# Shaping a minibinder against a SET domain lysine methyltransferase

The starting design is a 66-residue minibinder with two strands and two helices, set against a SET domain-containing protein-lysine N-methyltransferase.

Target sequence: MRLSPGLAIKKSSINGKGCFATAYFPRGKKIAEYAGERITNAEAERRAHRRRVLRICAIDSRWSLDGSRGGNGTHYINHSCEPNGYMKILYGHIQFYALRDILPGEEITIDYEYTLHSDKKRCYCGAKTCRGTINKR

Starting binder: QKNNSNYVFILEIGDIQLIFALAKPKAAAILLKRILKRLGISKKERKKIMKEFYKKVKEYKKKVKQ

Predicted starting complex, target first:
Amino acid sequence: MRLSPGLAIKKSSINGKGCFATAYFPRGKKIAEYAGERITNAEAERRAHRRRVLRICAIDSRWSLDGSRGGNGTHYINHSCEPNGYMKILYGHIQFYALRDILPGEEITIDYEYTLHSDKKRCYCGAKTCRGTINKR
Amino acid sequence: QKNNSNYVFILEIGDIQLIFALAKPKAAAILLKRILKRLGISKKERKKIMKEFYKKVKEYKKKVKQ
Repeated sequence: MRLSPGLAIKKSSINGKGCFATAYFPRGKKIAEYAGERITNAEAERRAHRRRVLRICAIDSRWSLDGSRGGNGTHYINHSCEPNGYMKILYGHIQFYALRDILPGEEITIDYEYTLHSDKKRCYCGAKTCRGTINKR
Repeated sequence: QKNNSNYVFILEIGDIQLIFALAKPKAAAILLKRILKRLGISKKERKKIMKEFYKKVKEYKKKVKQ
């Protein structure tokens, strides 16, 4: 795995491993692109069936990216109820942007608006407005 | 208020993360439904997920109009 510039993967206080800034990202600045193997949606469906661990980003009616292999570390970006980043899809590219200034050493986070788990997954983001679980439900 | 939410629908099931563009909801819905079936997610739970997905599509459409 080759990391995107300005990122490091470290143990996270939020969940497992996390993605941390090693450079300054001012508000509105592009942090990185989601990287992975470009696959057909049919192949994405097959991989979802066969794998316990998978990270798939659907681009359009034909194509997805599998961030599990050939990724650049952005697939480790964890949830926060008060995130410092956000995600866009532009022209078939999946991109992460700074929602506010991000200093070196900070964990980069986005708001996971929906998760499905057998148990509600506890959220350890530390935000003052934290809803206590990653699930909205 | 803007930028606190993604322009995507993020679904996490165990160690599987799925991300879908809200701008292309028909394509996203088809793949999402197929993957949920392949994962063995119950019909009841699939209906809940799709309801939430379309709710986010509506919210996305309002956001981009502004």

The binder's first strand runs along target residues 112 to 116, and its second pairs with the backbone of target Leu54, Ile56 and Ala58. Its first helix rests near target Glu45, and its second covers target Tyr114 and Leu116. All structures and binding effects here are computed rather than measured, so they may be mistaken.

Each variant is built from the incumbent, the best design so far, and compared with it. Residues belong to the binder unless assigned to the target.

## Asp15 to Glu, Lys56 to Asp

Problem: Is this variant likely to gain or lose affinity?

Solution: Likely neither, so the incumbent stays. Loop residue Glu15 still touches target Val53. Asp56 replaces a salt bridge to target Glu113 with a like-charge approach, but pairs with target Lys136, perhaps compensating.

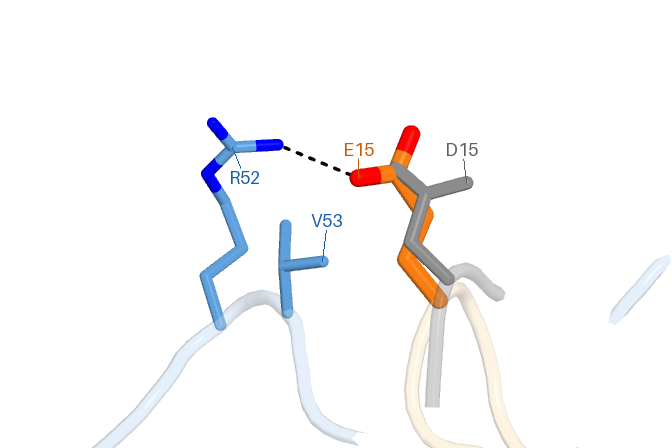
Asp15 to Glu near target Arg52 and Val53, with the old side chain gray, the new orange and target residues blue. These views use one predicted model apiece and draw its polar contacts as dashes; only those that persist from model to model count as bonds in the text.

## Asn6 to Lys, Tyr7 to Glu

Problem: Following these loop changes, how does binding compare?

Solution: It is predicted to be comparable, and neither is kept. Both positions lose hydrogen bonds to target Met87, while Glu7 finds the backbone of target Ile89, suggesting an adaptable loop.

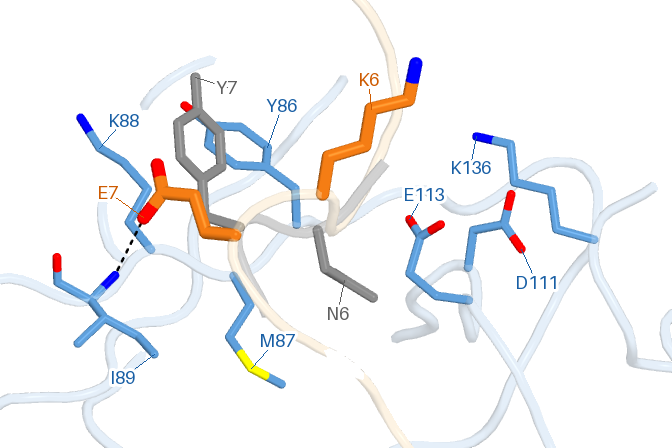
Asn6 to Lys and Tyr7 to Glu near target Met87, Lys88 and Ile89.

## Ile19 to Val, Arg34 to His

Problem: Do these changes affect binding?

Solution: They seem to: predicted binding weakens, and both are dropped. Val19 retains its strand pairing and packing, and His34 hydrogen-bonds to target Glu45. Asn6 loses a bond to target Asp111, but the contacts offer no clear explanation.

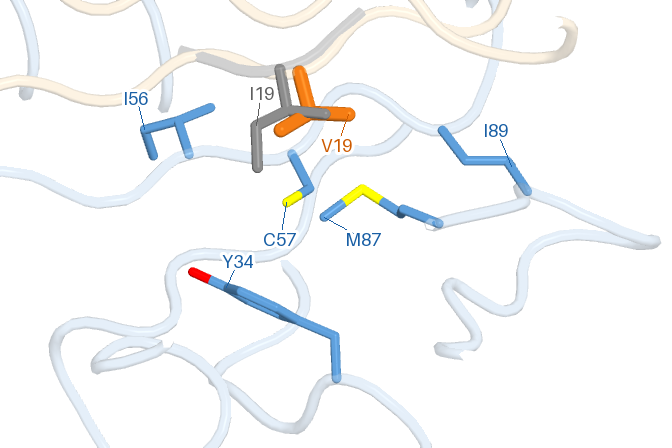
Ile19 to Val near target Tyr34, Cys57 and Met87.

## Ile16 to Ser

Problem: What is the consequence for target engagement?

Solution: Much stronger engagement is predicted, making this the incumbent. On the second strand, Ser16 still touches target Leu54 and adds a hydrogen bond to its backbone. Ile10 also gains backbone pairing with target Glu113, although Asp15 loses its pairing with target Leu54. A small hydroxyl side chain may suit this strand edge better than a hydrophobic branch.

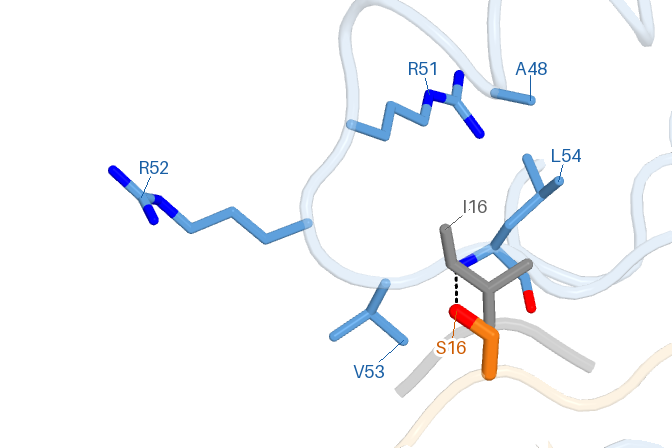
Ile16 to Ser near target Val53 and Leu54.

## Ser5 to Ile, Ile19 to Tyr

Problem: Does this variant bind more or less avidly?

Solution: Less avidly, by prediction, so it is discarded. Ile5 loses serine's hydrogen bond to the backbone of target Met87. Tyr19 still meets target Tyr34, Cys57 and Met87, but its ring may fit less comfortably.

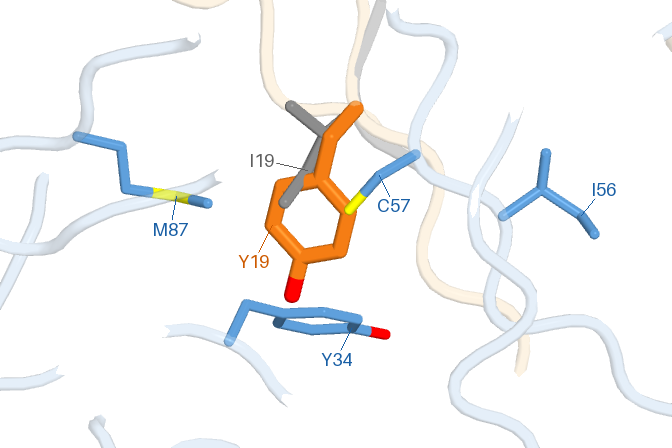
Ile19 to Tyr near target Tyr34, Cys57 and Met87.

## Glu12 to Leu, Asp15 to Tyr

Problem: Does this pair raise, lower or preserve binding?

Solution: It sharply lowers predicted binding, leaving no reliable placement, and is rejected. Glu12 hydrogen-bonds to target Thr115 and forms a salt bridge with target Lys121, which leucine's side chain cannot do. Tyr15, replacing a residue beside target Val53, may also contribute.

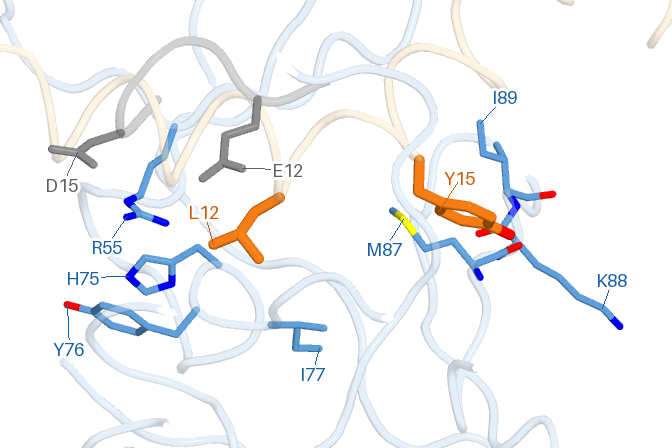
Glu12 to Leu and Asp15 to Tyr, overlaid on the earlier pose, with target Arg55, His75 and Met87.

## Tyr7 to Phe, Ile13 to Val

Problem: Is affinity likely to rise or fall?

Solution: It is predicted to rise, and both changes carry forward. Phe7 has no lasting contact, and Val13 only grazes target Leu116, where isoleucine sits closer. However, Leu18 now meets target Ile56, and Asn6 and Ala21 meet target Ile89, so the benefit may be indirect.

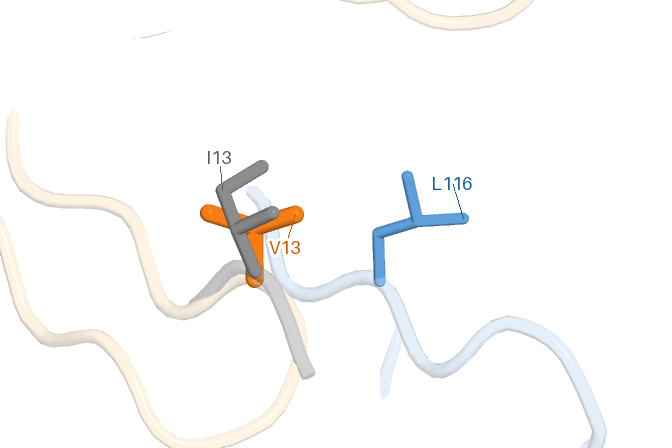
Ile13 to Val beside target Leu116.

## Phe9 to Ile, Ala21 to Val

Problem: How does this variant compare with the incumbent?

Solution: It is predicted to bind far worse, with no dependable pose, and is dropped. In the incumbent, Phe9 lies against target Glu113 and Ala21 pairs with target Ala58. Branched side chains might disturb either strand's fit.

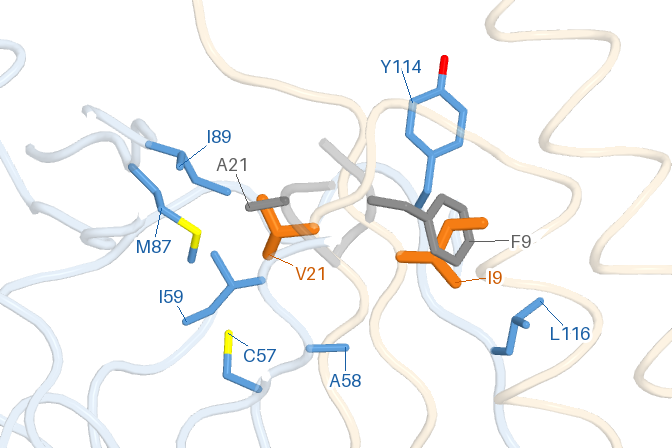
Phe9 to Ile and Ala21 to Val with target Ala58, Ile89 and Tyr114.

## Lys24 to His, Glu52 to Arg

Problem: Do these changes alter binding?

Solution: They seem to: modelled binding improves, and both join the incumbent. His24 rests on target Asp60, where lysine makes no stable contact. On the second helix, Arg52 keeps target Tyr114 and reaches target Asn135. Either addition could explain the gain.

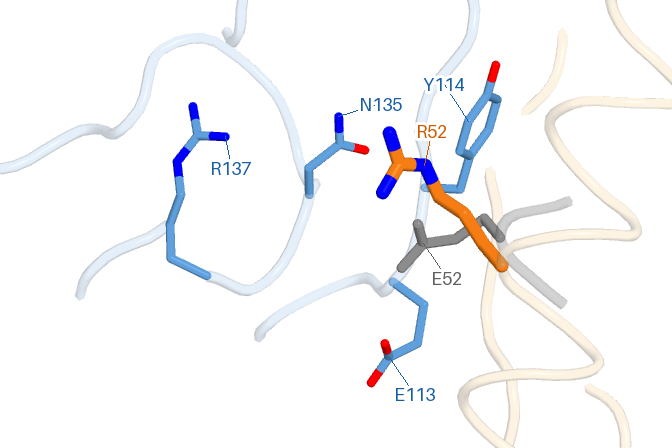
Glu52 to Arg near target Tyr114 and Asn135.

## Val13 to Ile, Ser16 to Asn

Problem: What happens to target engagement?

Solution: Weaker engagement is expected, so the incumbent stands. Ile13 regains packing against target Leu116, and Asn16 keeps the hydrogen bond to target Leu54. Yet Gln17 loses packing with target Tyr112, and Arg52 with target Asn135, hinting that added bulk unsettles the wider fit.

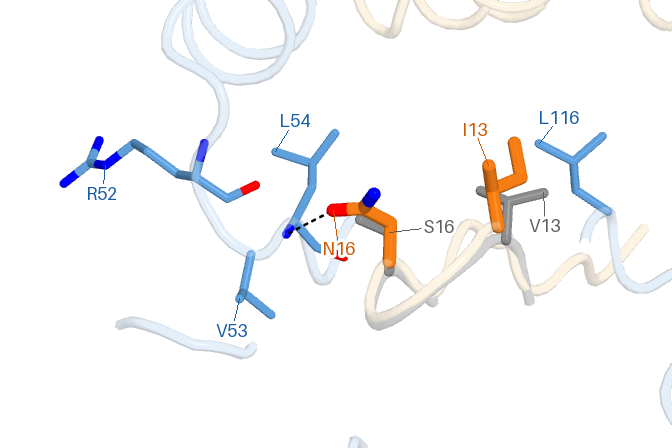
Val13 to Ile and Ser16 to Asn with target Leu54 and Leu116.

## Glu12 to Gly

Problem: Does the binder now hold on more or less avidly?

Solution: Far less avidly, the prediction says, with no credible placement, so Glu12 stays. Glutamate hydrogen-bonds to target Asn15 and lies against target Tyr112 and Thr115. Glycine removes that side chain and may loosen the strand's pairing with target Tyr114 and Leu116.

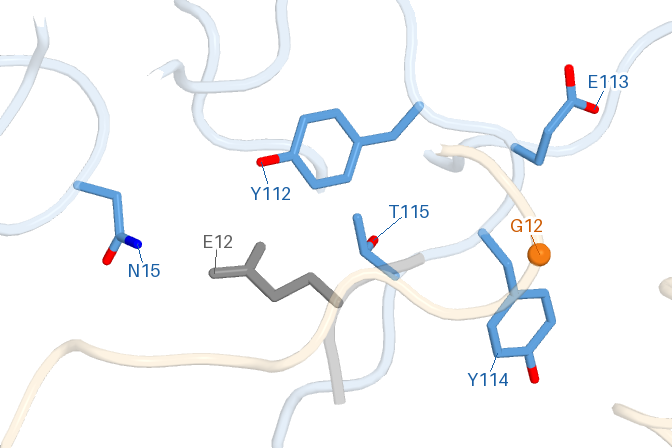
Glu12 to Gly, overlaid on the earlier pose, near target Asn15, Tyr112 and Thr115.

## Ser5 to Asn, Ala21 to Asn

Problem: Do these asparagines raise, lower or preserve binding?

Solution: They preserve predicted binding and are not adopted. Asn5 bonds to the backbone of target Met87 and Asp111, and Asn21 to that of target Ile59. Lost packing, including Arg52 against target Tyr114, may offset these gains.

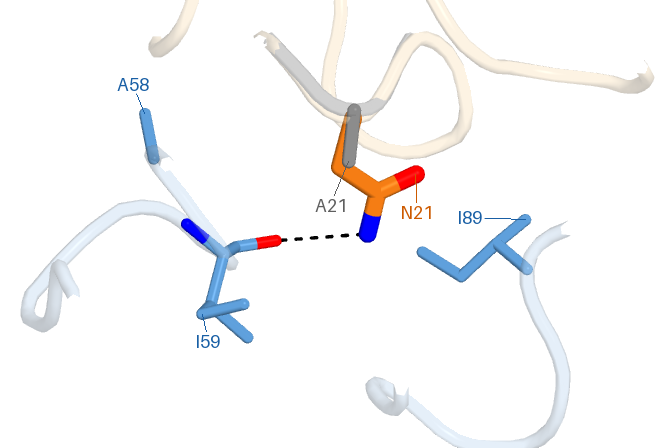
Ala21 to Asn near target Ala58, Ile59 and Ile89.

## Leu18 to Asn, Glu45 to Ala

Problem: Is this variant likely to gain or lose affinity?

Solution: A large loss is predicted, with no settled pose, and it is rejected. Leu18 covers target Leu54 and Ile56, a hydrophobic patch probably ill suited to asparagine. Alanine also cannot supply binder Glu45's hydrogen bond to target Tyr114.

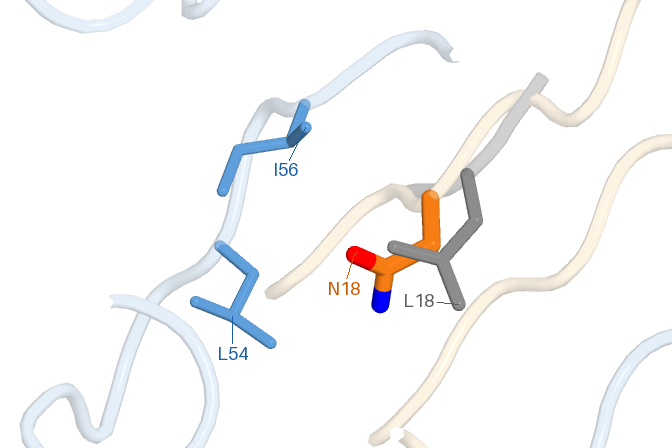
Leu18 to Asn beside target Leu54 and Ile56.

## Arg34 to Pro

Problem: Following this change, how does binding compare?

Solution: Computed binding is far worse, so Arg34 stays. The salt bridge to target Glu45 disappears, the binder shifts, and Glu12 loses target Asn15 and Tyr112. Proline, lacking a backbone hydrogen-bond donor, may also distort the first helix.

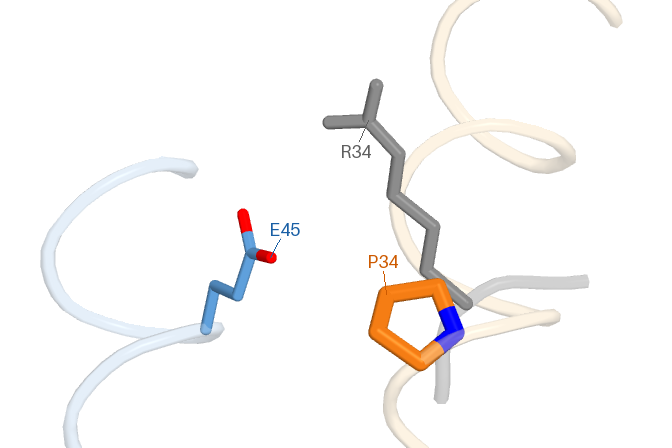
Arg34 to Pro beside target Glu45.

## Ile19 to Leu

Problem: Does this change affect binding?

Solution: It seems to: predicted binding weakens greatly, no trustworthy pose emerges, and Ile19 stays. Isoleucine sits against target Tyr34 and Cys57 while pairing with target Ile56 and Ala58. Leucine matches its size but branches differently. Alongside the valine and tyrosine variants, this suggests that both size and shape matter.

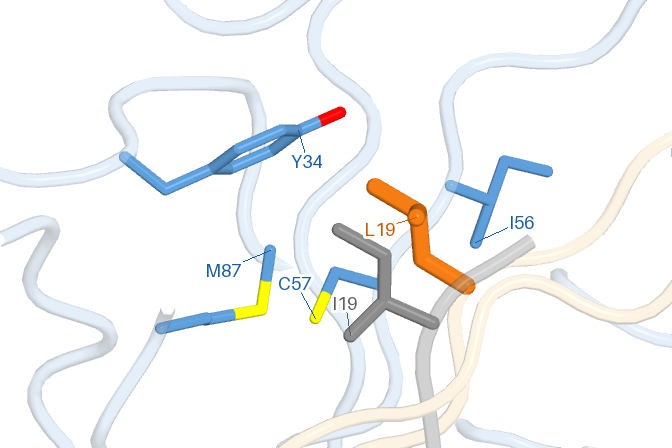
Ile19 to Leu near target Tyr34, Ile56 and Cys57.

## Val8 to Asn

Problem: What follows for target engagement?

Solution: Much weaker engagement is expected, with no convincing placement, so Val8 remains. This first-strand valine touches target Met87, whose nonpolar side chain probably makes a poor partner for an amide.

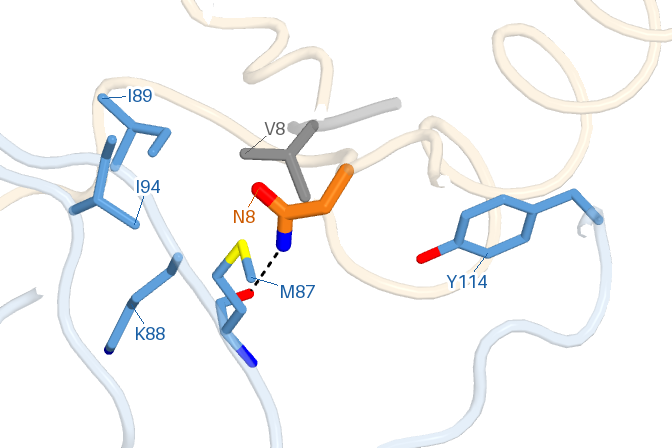
Val8 to Asn near target Met87, Ile89 and Ile94.

## Asn6 to Pro, Glu12 to Gly

Problem: Does this variant bind more or less avidly?

Solution: Far less avidly, by prediction, with its position uncertain, and it is discarded. Asn6 has no persistent contact to lose. Removing Glu12's side chain from target Asn15, Tyr112 and Thr115 probably suffices, since that change alone fares similarly.

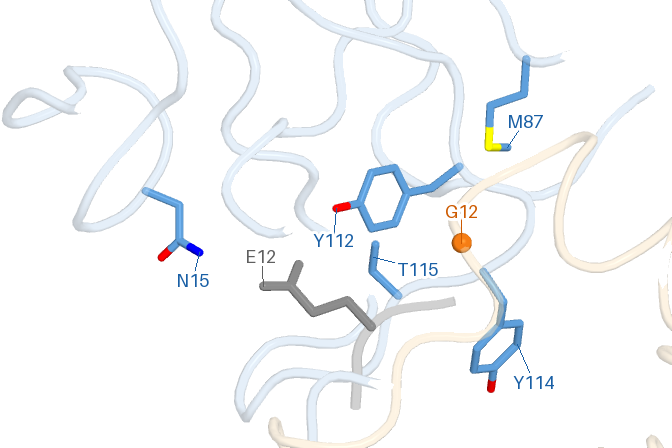
Glu12 to Gly, overlaid on the earlier pose, near target Asn15, Tyr112 and Tyr114.

## What this target wants

The best design combines Tyr7 to Phe, Ile13 to Val, Ile16 to Ser, Lys24 to His and Glu52 to Arg. It is predicted to bind far better than the start, through a confidently modelled interface.

Final binder: QKNNSNFVFILEVGDSQLIFALAHPKAAAILLKRILKRLGISKKERKKIMKRFYKKVKEYKKKVKQ

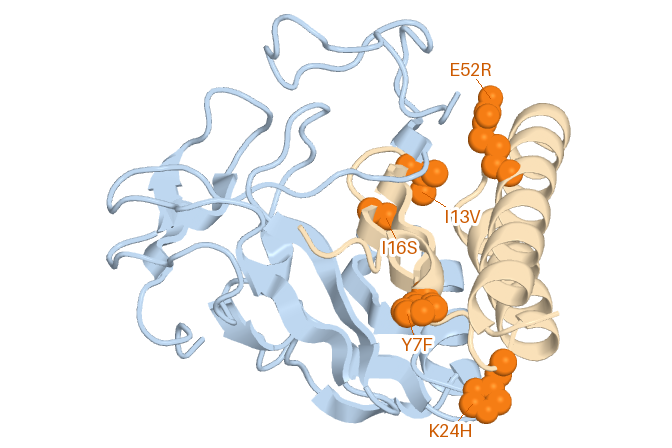
The final complex, with the target pale blue, the binder pale orange and changed side chains as orange spheres.

The predictions favor two strands paired with the target's backbone. On the first, they favor nonpolar Val8 against target Met87, and Glu12 for its packing and hydrogen bonding. On the second, they favor small, polar Ser16 beside target Leu54, isoleucine's particular shape at position 19 and, less certainly, hydrophobic Leu18. On the first helix, Arg34 supplies a positive partner for target Glu45.

Phe7 with Val13, and His24 with Arg52, are favored as pairs, with individual contributions unresolved. The loop before the first strand appears more tolerant, and extra hydrogen bonds need not improve predicted binding. The predictions argue against glycine at position 12, asparagine at position 8, reshaping Ile19 and placing proline at position 34.